# Side-chain changes in a minibinder against a Clostridium acetyltransferase

The target is a GnaT-family acetyltransferase from Clostridium.

Target sequence: MGKIKQAKYNINGKTIIIRHAEVQDAEQLINVTKKVNQETDFLLKDLGEVCLTIKEEKEFIQSQIDSQVDLLIVPEVDGRIVGVCSLNGNTNKRIRHSAQFGLAVEKEYCGMGIGKNLMKSGIQWAKENGIFRITLEVDINNYRAISLYLKLGFEIEGTLRNDKMLSDGSYTSGYAMALLL

Starting binder: MFFLVRRLIFLFRKELKEAGGDGNDPRTLRQDFNAFRKRVFARSDDDDSDDLREVFKRAFDLLLQ

A model of the two together, with the target as the first chain:
């Protein structure tokens, strides 16, 4: 039951806190998830149209708090949750060393170091919790995210050709990336 | 998609446990998951299952790992 050390920093007069999600965050996390999905370029329906109730989200958050293989952390800017970051591992002993990474930050809060610090906290948690392979998928056109992942030591392991259809009916590809610790 | 998939897996496992299922037979698991998917769509009044097909497919693939 490893926990991150809460991180706090200031940028442009704003206080930013990176911490574990708490069950009382449920409504804000539902709203953040809706907002970041609306900011995507995919035709898939987001969670907001097939959403969890606040009670279900609280239960989900509690399950992540109680998990030995999952991490759920949030960036808080002046008291408002503006993103989400998770690492989701496995209980199967053959893949217990590996976890999948997910990161989303509201568009208007990009460029403030939030993504970098969320990932640093997740990587440190991974090291402390027996995870030494972290995987993610990223759209090939998401240059800012790819640049961040490369700087953090992630390497591209493959191209997921035409794995998503864009709103205009054309296809895009993704990279499968991994960090070995 | 990543975050929605994880929530759907959590909800499904919770509902399966509450119904007394153990989730060990892939044939029964797929039937249970398809029933779960229909219940989730019924909650939203959203009939556009093609738009969410990939999300549920990815969720089920992860359940089989």
């Amino acid at each position: 039951m490893g926990k991150i050390k809460q991180a706090k920093y200031n940028i442009n007069g704003k206080t930013i806190i990176i911490r574990h999600a708490e069950v009382q965050d449920a409504e804000q996390l539902i709203n953040v998830t809706k907002k970041v999905n609306q900011e995507t370029d995919f035709l898939l329906k987001d969670l907001g149209e097939v959403c969890l109730t606040i009670k279900e989200e609280k239960e989900f958050i509690q399950s992540q708090i109680d998990s030995q293989v999952d991490l759920l952390i949030v960036p808080e800017v002046d008291g408002r949750i503006v993103g989400v970051c998770s690492l989701n591992g496995n209980t199967n002993k053959r893949i217990r060393h590996s976890a999948q990474f997910g990161l989303a930050v509201e568009k208007e809060y990009c460029g403030m170091g939030i993504g970098k610090n969320l990932m640093k906290s997740g990587i440190q948690w991974a090291k402390e919790n027996g995870i030494f392979r972290i995987t993610l998928e990223v759209d090939i056109n998401n240059y800012r995210a790819i640049s961040l992942y490369l700087k953090l030591g992630f390497e591209i392991e493959g191209t997921l050709r035409n794995d998503k259809m864009l709103s205009d009916g054309s296809y895009t590809s993704g990279y499968a990336m991994a960090l070995l610790l | 998609m990543f975050f929605l998939v994880r929530r759907l897996i959590f909800l499904f496992r919770k509902e399966l446990k509450e119904a007394g299922g153990d989730g060990n037979d892939p044939r029964t698991l797929r039937q249970d998951f398809n029933a779960f998917r229909k219940r989730v769509f019924a909650r939203s009044d959203d009939d556009d299952s093609d738009d969410l097909r990939e999300v549920f497919k990815r969720a089920f693939d992860l359940l089989l790992q």

All structures and binding effects are computed, not measured, and may be mistaken.

## Candidate 1

F2→Y and R7→Y (helix 1), D48→S (loop) and L62→F (helix 3) may render the binder far less potent than its parent, the starting design. No reliable complex is predicted. In the parent, F2 lies against target Q100, F101 and G102, while R7 meets target L52 and F60 and pairs with E57, a charge pairing unavailable to tyrosine.

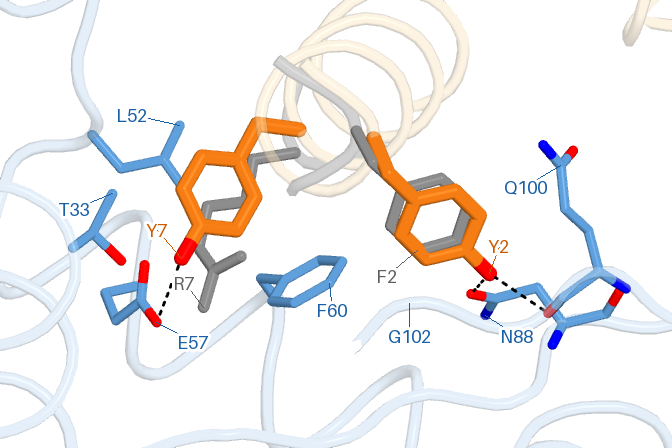
F2→Y and R7→Y, with old side chains gray, new ones orange and target residues, including E57, F60 and Q100, blue. Dashes in these pictures mark polar contacts in a single prediction; the text goes by what most predictions agree on, which may be fewer bonds.

## Candidate 2

The variant with R6→L and K14→R (helix 1) and D48→W (loop) behaves as a compromised binder in the prediction. L6 keeps contact with target N88 and gains F60, but cannot form arginine's hydrogen bond to Q100. R14 adds a salt bridge to target E56 alongside E59; W48 contributes little. The binder shifts, and M1, F2 and R7 lose some packing, possibly outweighing the gains.

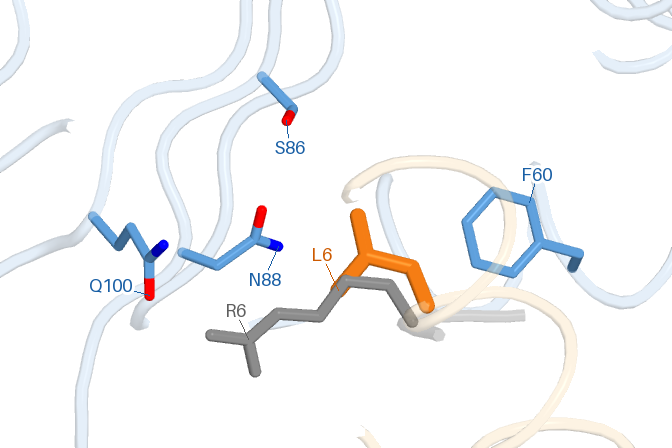
R6→L beside target F60, N88 and Q100.

## Candidate 3

The F2→W, F3→Q, R6→M variant, all in helix 1, is predicted to bring no gain and no loss. W2 hydrogen-bonds to target N88. Q3 trades some of phenylalanine's packing for hydrogen bonds to target S86 and the G102 backbone, while M6 exchanges the bond to Q100 for contact with F60. These trades may cancel, and the parent stays.

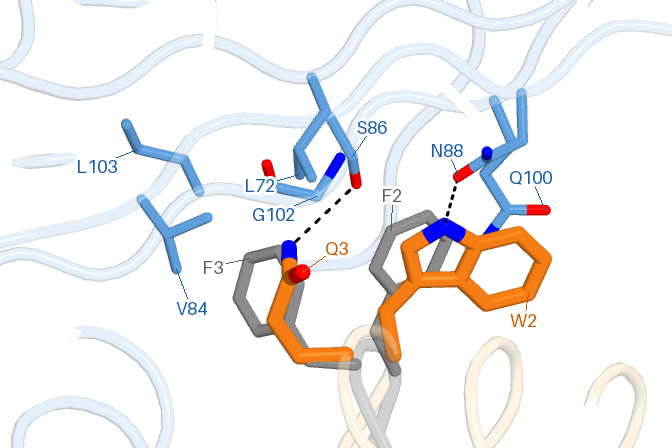
F3→Q and F2→W near target V84, S86, N88 and G102.

## Candidate 4

With F3→V and F10→L (helix 1) and R43→F (helix 2), the predicted interaction is severely undermined. The binder cannot be placed with confidence. In the parent, F3 covers target V84 and G102 to A104, F10 rests on E59, F60 and S63, and R43 binds E56 and the C51 backbone. Smaller side chains and the lost charge could each contribute.

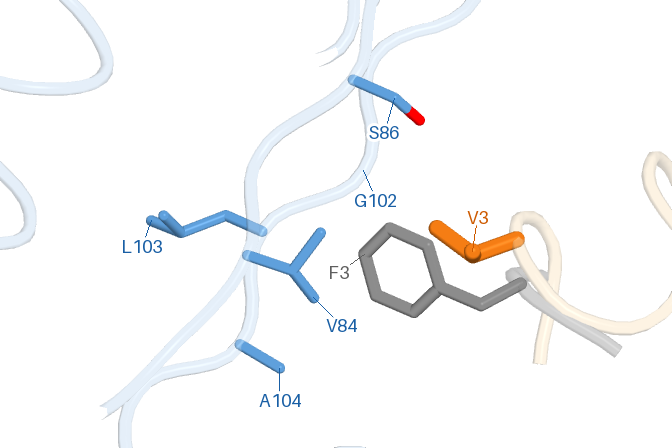
F3→V, laid onto the parent's pose, near target V84, G102 and L103.

## Candidate 5

F3→Y and F10→T (helix 1) with D51→L (helix 3) may leave the binder much less potent. Again, no dependable pose emerges. Threonine is probably too small to cover the target helix as F10 does, although the added hydroxyl at binder position 3 could also interfere. Binder D51 only grazes the target in the parent.

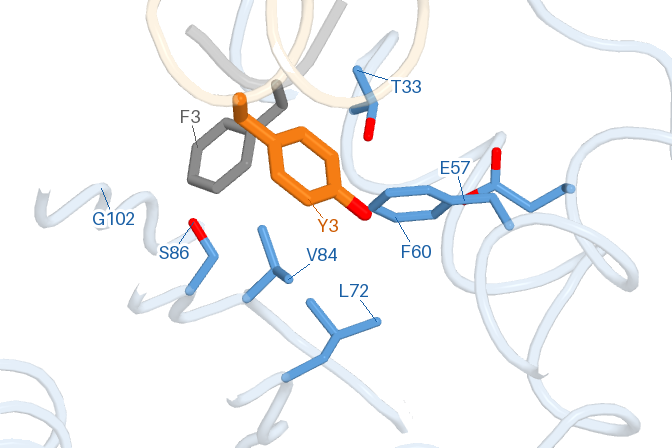
F3→Y among target F60, L72, V84 and S86.

## Candidate 6

The variant carrying F10→A (helix 1), R43→Q (helix 2), and D51→E and R58→Y (helix 3) is modelled as a severely compromised binder. Its position on the target is uncertain. The changes remove the ring that rests on target F60 and the positive charges that pair with target E56 and E137, any of which might matter.

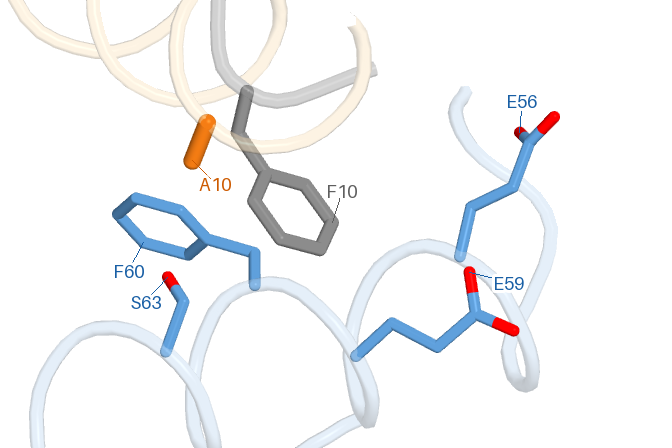
F10→A opposite target E56, E59, F60 and S63.

## Candidate 7

The F3→Q (helix 1), D46→L (loop) variant is a keeper, predicted to bind better, and becomes the parent. Q3 retains contact with target V84 and hydrogen-bonds to S86 and the G102 backbone, so an amide seems to suit these polar groups on the strands. L46 makes little contact but removes a negative charge near target E49. Either change could supply the benefit.

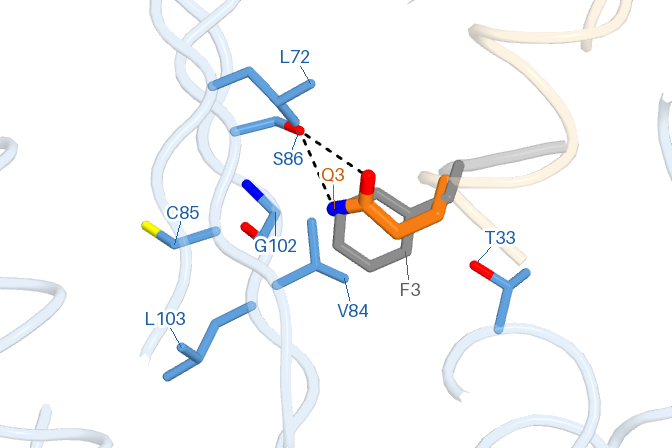
F3→Q with target V84, S86 and G102.

## Candidate 8

After F2→W (helix 1) and D51→S (helix 3), the predicted interaction is essentially undisturbed. The indole of W2 gains a hydrogen bond to target N88 but gives up the contact with F101. S51 bonds to the target F42 backbone, where aspartate had merely brushed M165. The added bonds bring no evident advantage, and the parent stays.

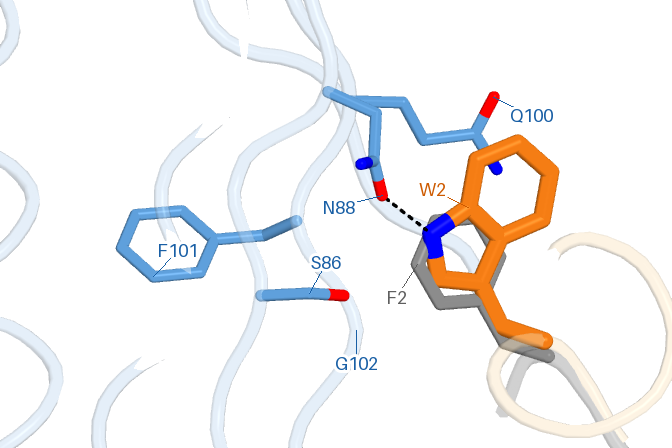
F2→W beside target N88, Q100, F101 and G102.

## Candidate 9

F2→W and L4→V, both in helix 1, may render the binder about as potent as the parent. W2 now hydrogen-bonds to target S86 as well as N88, again losing F101. V4 keeps leucine's contact with target V50 and adds L47, suggesting that either aliphatic residue suits this hydrophobic loop. Neither change is carried forward.

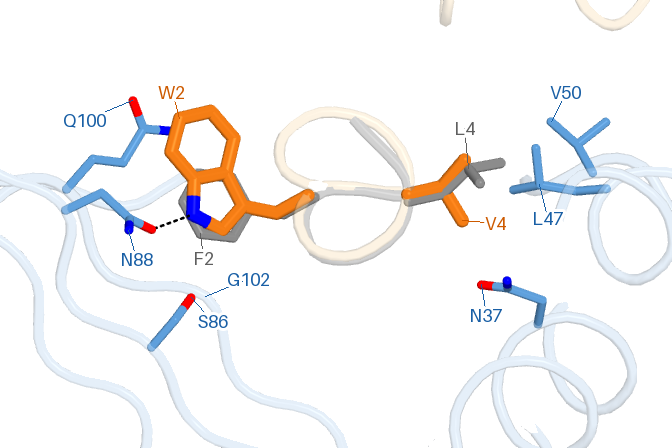
F2→W and L4→V with target L47, V50, S86 and N88.

## Candidate 10

The variant with F2→T and R7→H (helix 1) and R58→Y (helix 3) behaves computationally as a much poorer binder. No trustworthy pose is obtained. Threonine lacks the ring that covers the target strands, and the shorter, largely neutral histidine is unlikely to replace R7 at target E57. Tyrosine cannot sustain the salt bridge to target E137.

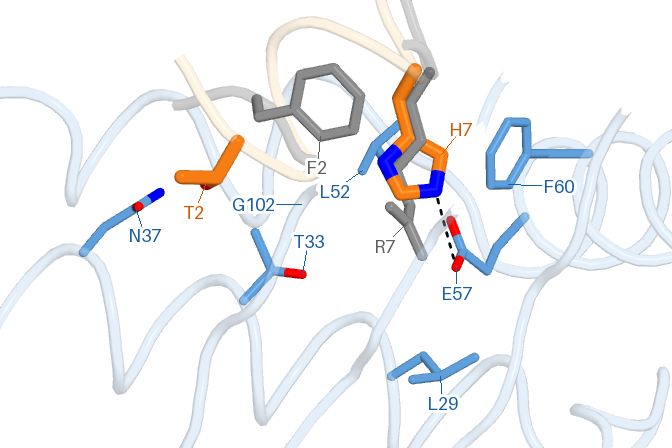
R7→H and F2→T near target L52, E57, F60 and G102.

## Candidate 11

The R43→H (helix 2), L52→R (helix 3) variant is dropped, with far weaker predicted binding. H43 makes no lasting contact, forfeiting the salt bridge to target E56 and the hydrogen bond to the C51 backbone. Binder R52 keeps contact with target L47 and pairs with target D46, but binder L4 leaves target V50. The new salt bridge apparently cannot offset these losses.

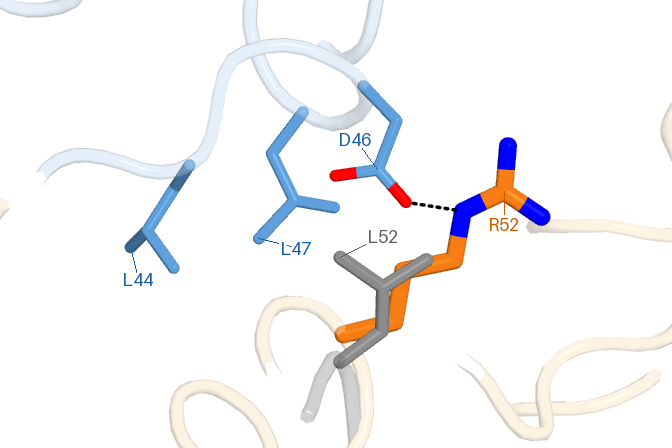
Binder L52→R beside target L44, D46 and L47.

## Candidate 12

Owing to R7→I (helix 1) and D51→R (helix 3), the modelled interaction is greatly undermined. I7 still touches target L52 and F60 but loses E57, suggesting that hydrophobic contact alone is insufficient here. The formerly peripheral position 51 now reaches target L43 and pairs with target D46, while binder Q3 loses its bond to target G102.

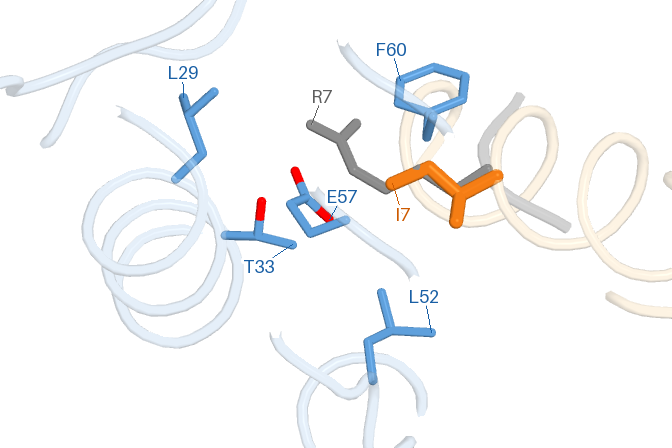
R7→I among target L52, E57 and F60.

## Candidate 13

F2→W, Q3→P and R6→M (helix 1) with D51→S (helix 3) may make the binder less potent. W2 bonds to target S86 and N88, M6 adds F60, and S51 remains marginal. P3 keeps contact with target V84 but cannot donate glutamine's hydrogen bonds to S86 and G102. Proline is the likeliest cause, since the other changes all occur in candidates that match their parents.

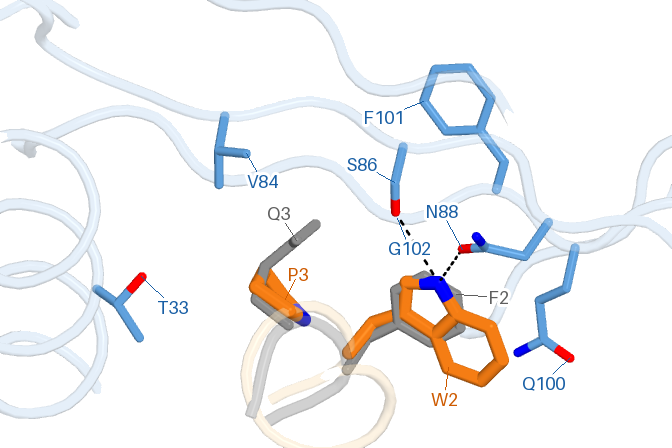
F2→W and Q3→P near target V84, S86, N88 and G102.

## Candidate 14

The variant with R7→K (helix 1) and R58→F (helix 3) is predicted to be a badly compromised binder. K7 preserves the salt bridge to target E57 and contact with L52 and F60, though it packs less against E57. F58 loses target E137 and finds no replacement, and binder Q3 loses its bond to target G102. The missing charge at position 58, lysine's fit, or both may be responsible.

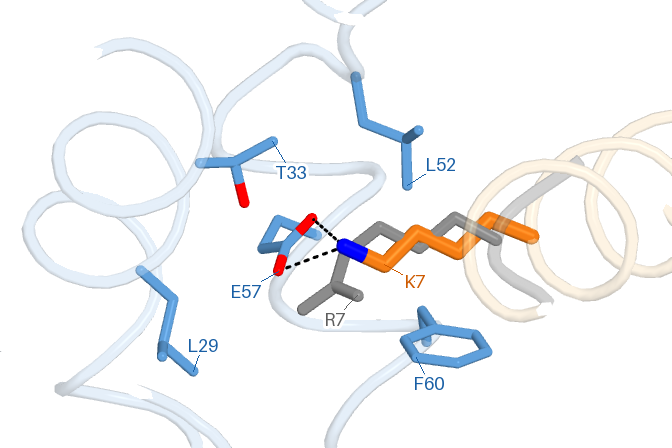
R7→K with target L52, E57 and F60.

## Candidate 15

The variant combining R6→M (helix 1), S44→V (helix 2), and E54→Y and R58→K (helix 3) is a keeper, expected to bind better, and becomes the parent. M6 adds target F60 to N88, and V44 settles against target V50, which serine scarcely reaches. Y54 meets target L44 and K164, where glutamate had no stable contact, and K58 preserves the E137 salt bridge. Broader nonpolar contact plausibly helps, although no change is isolated. Binder Q3 loses its bond to target G102 here too, so that bond appears dispensable.

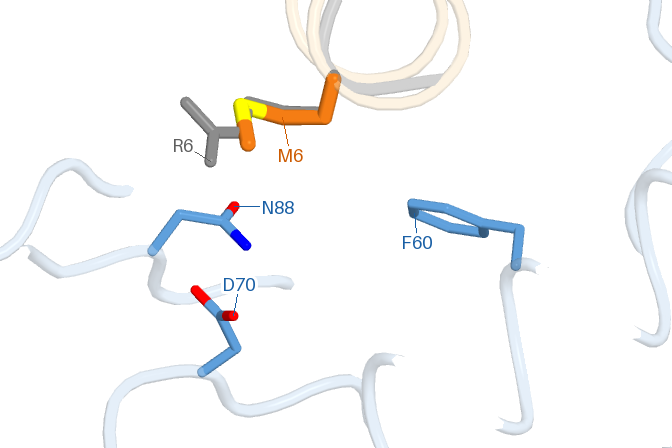
R6→M near target F60, D70 and N88.

## Candidate 16

Through F2→Y and Q3→R (helix 1) and D51→T (helix 3), the predicted interaction is strongly undermined. Y2 bonds to target N88 much as tryptophan does. R3 leaves target V84 and S86 for A104, perhaps because it is too long for glutamine's site. T51 exchanges hydrogen bonds to the target backbone at K45 and D46 for contact with L43 and L47. Binder M1, M6 and R7 also lose packing.

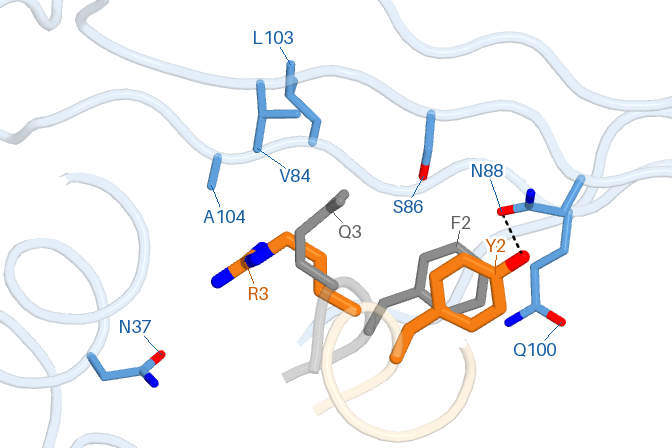
F2→Y and Q3→R near target V84, S86, N88 and A104.

## Candidate 17

F2→W and M6→S (helix 1) with L62→F (helix 3) may render the binder more potent, and this candidate becomes the parent. W2 hydrogen-bonds to target N88, while S6 largely withdraws from F60 and N88. F62 lies against N88, whereas leucine only skims Q100. Since earlier candidates with W2 show no gain, the combination may matter, with the small serine perhaps leaving room for both rings.

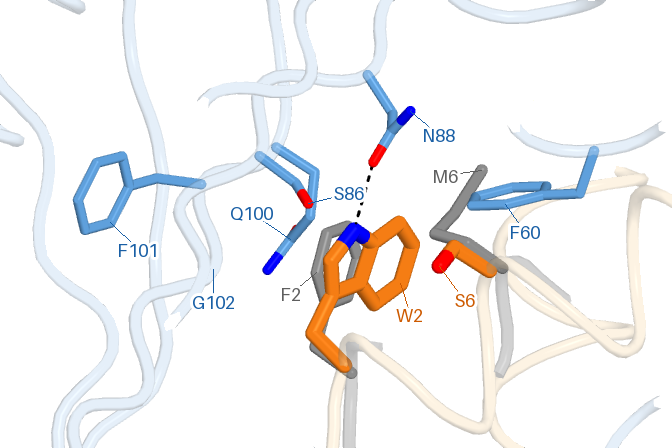
F2→W and M6→S beside target F60, N88 and Q100.

## Candidate 18

The variant with S6→F (helix 1) and R43→Y (helix 2) behaves as a far weaker binder in the model. F6 occupies target N88 and Q100, and binder W2 loses N88 and touches E137 instead, consistent with crowding. Y43 retains neither of arginine's links to target C51 and E56. Both changes could contribute, and the parent stays.

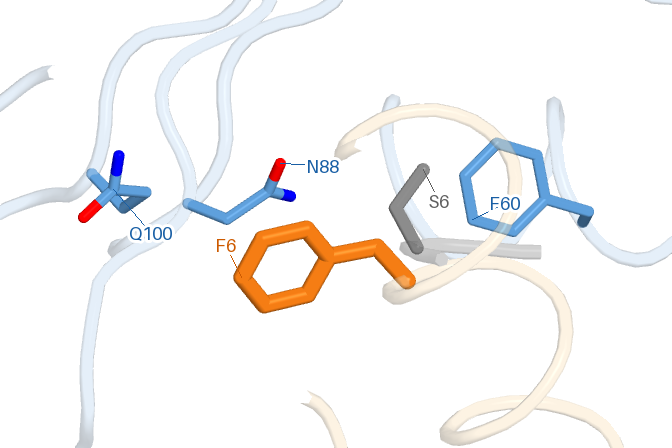
S6→F with target F60, N88 and Q100.

## Final design and target preferences

Candidate 17 is the best design overall and is predicted to bind far better than the start. It carries F2→W, F3→Q, R6→S, S44→V, D46→L, E54→Y, R58→K and L62→F.

Final binder: MWQLVSRLIFLFRKELKEAGGDGNDPRTLRQDFNAFRKRVFARVDLDDSDDLRYVFKKAFDFLLQ

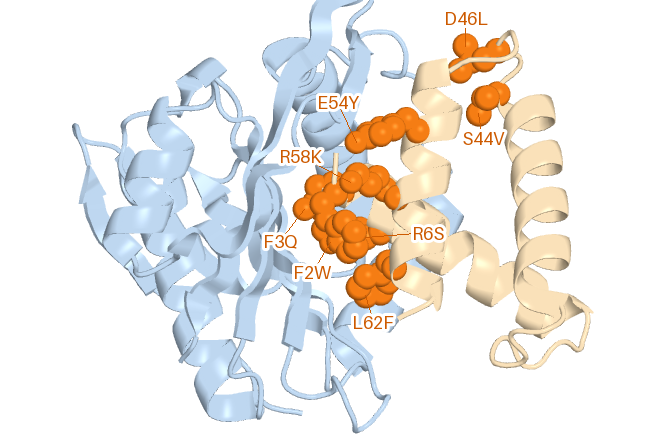
The final complex, with the target pale blue, the binder pale orange and side chains that differ from the start as orange spheres.

The predictions favor positive charges facing the target's glutamates: binder R7 at E57, K14 at E59, R43 at E56, and lysine or arginine at position 58 for E137. They also favor binder F10 against target F60. Every candidate that replaces R7, F10 or R43, or puts an aromatic residue at position 58, is predicted to bind far worse, though always alongside other changes.

On the target strands, the predictions favor tryptophan or phenylalanine at binder position 2 and glutamine at position 3, facing target V84 and S86. Binder W2 and F62 share target N88, apparently helped by a small residue at position 6. The target loop from L43 to V50 seems to suit nonpolar side chains, such as binder L4, L52 and Y54, and a neutral residue at binder position 46.

The predictions argue against proline or arginine at binder position 3, a bulky ring at position 6 beside W2 and F62, and giving up an established salt bridge for a new one elsewhere.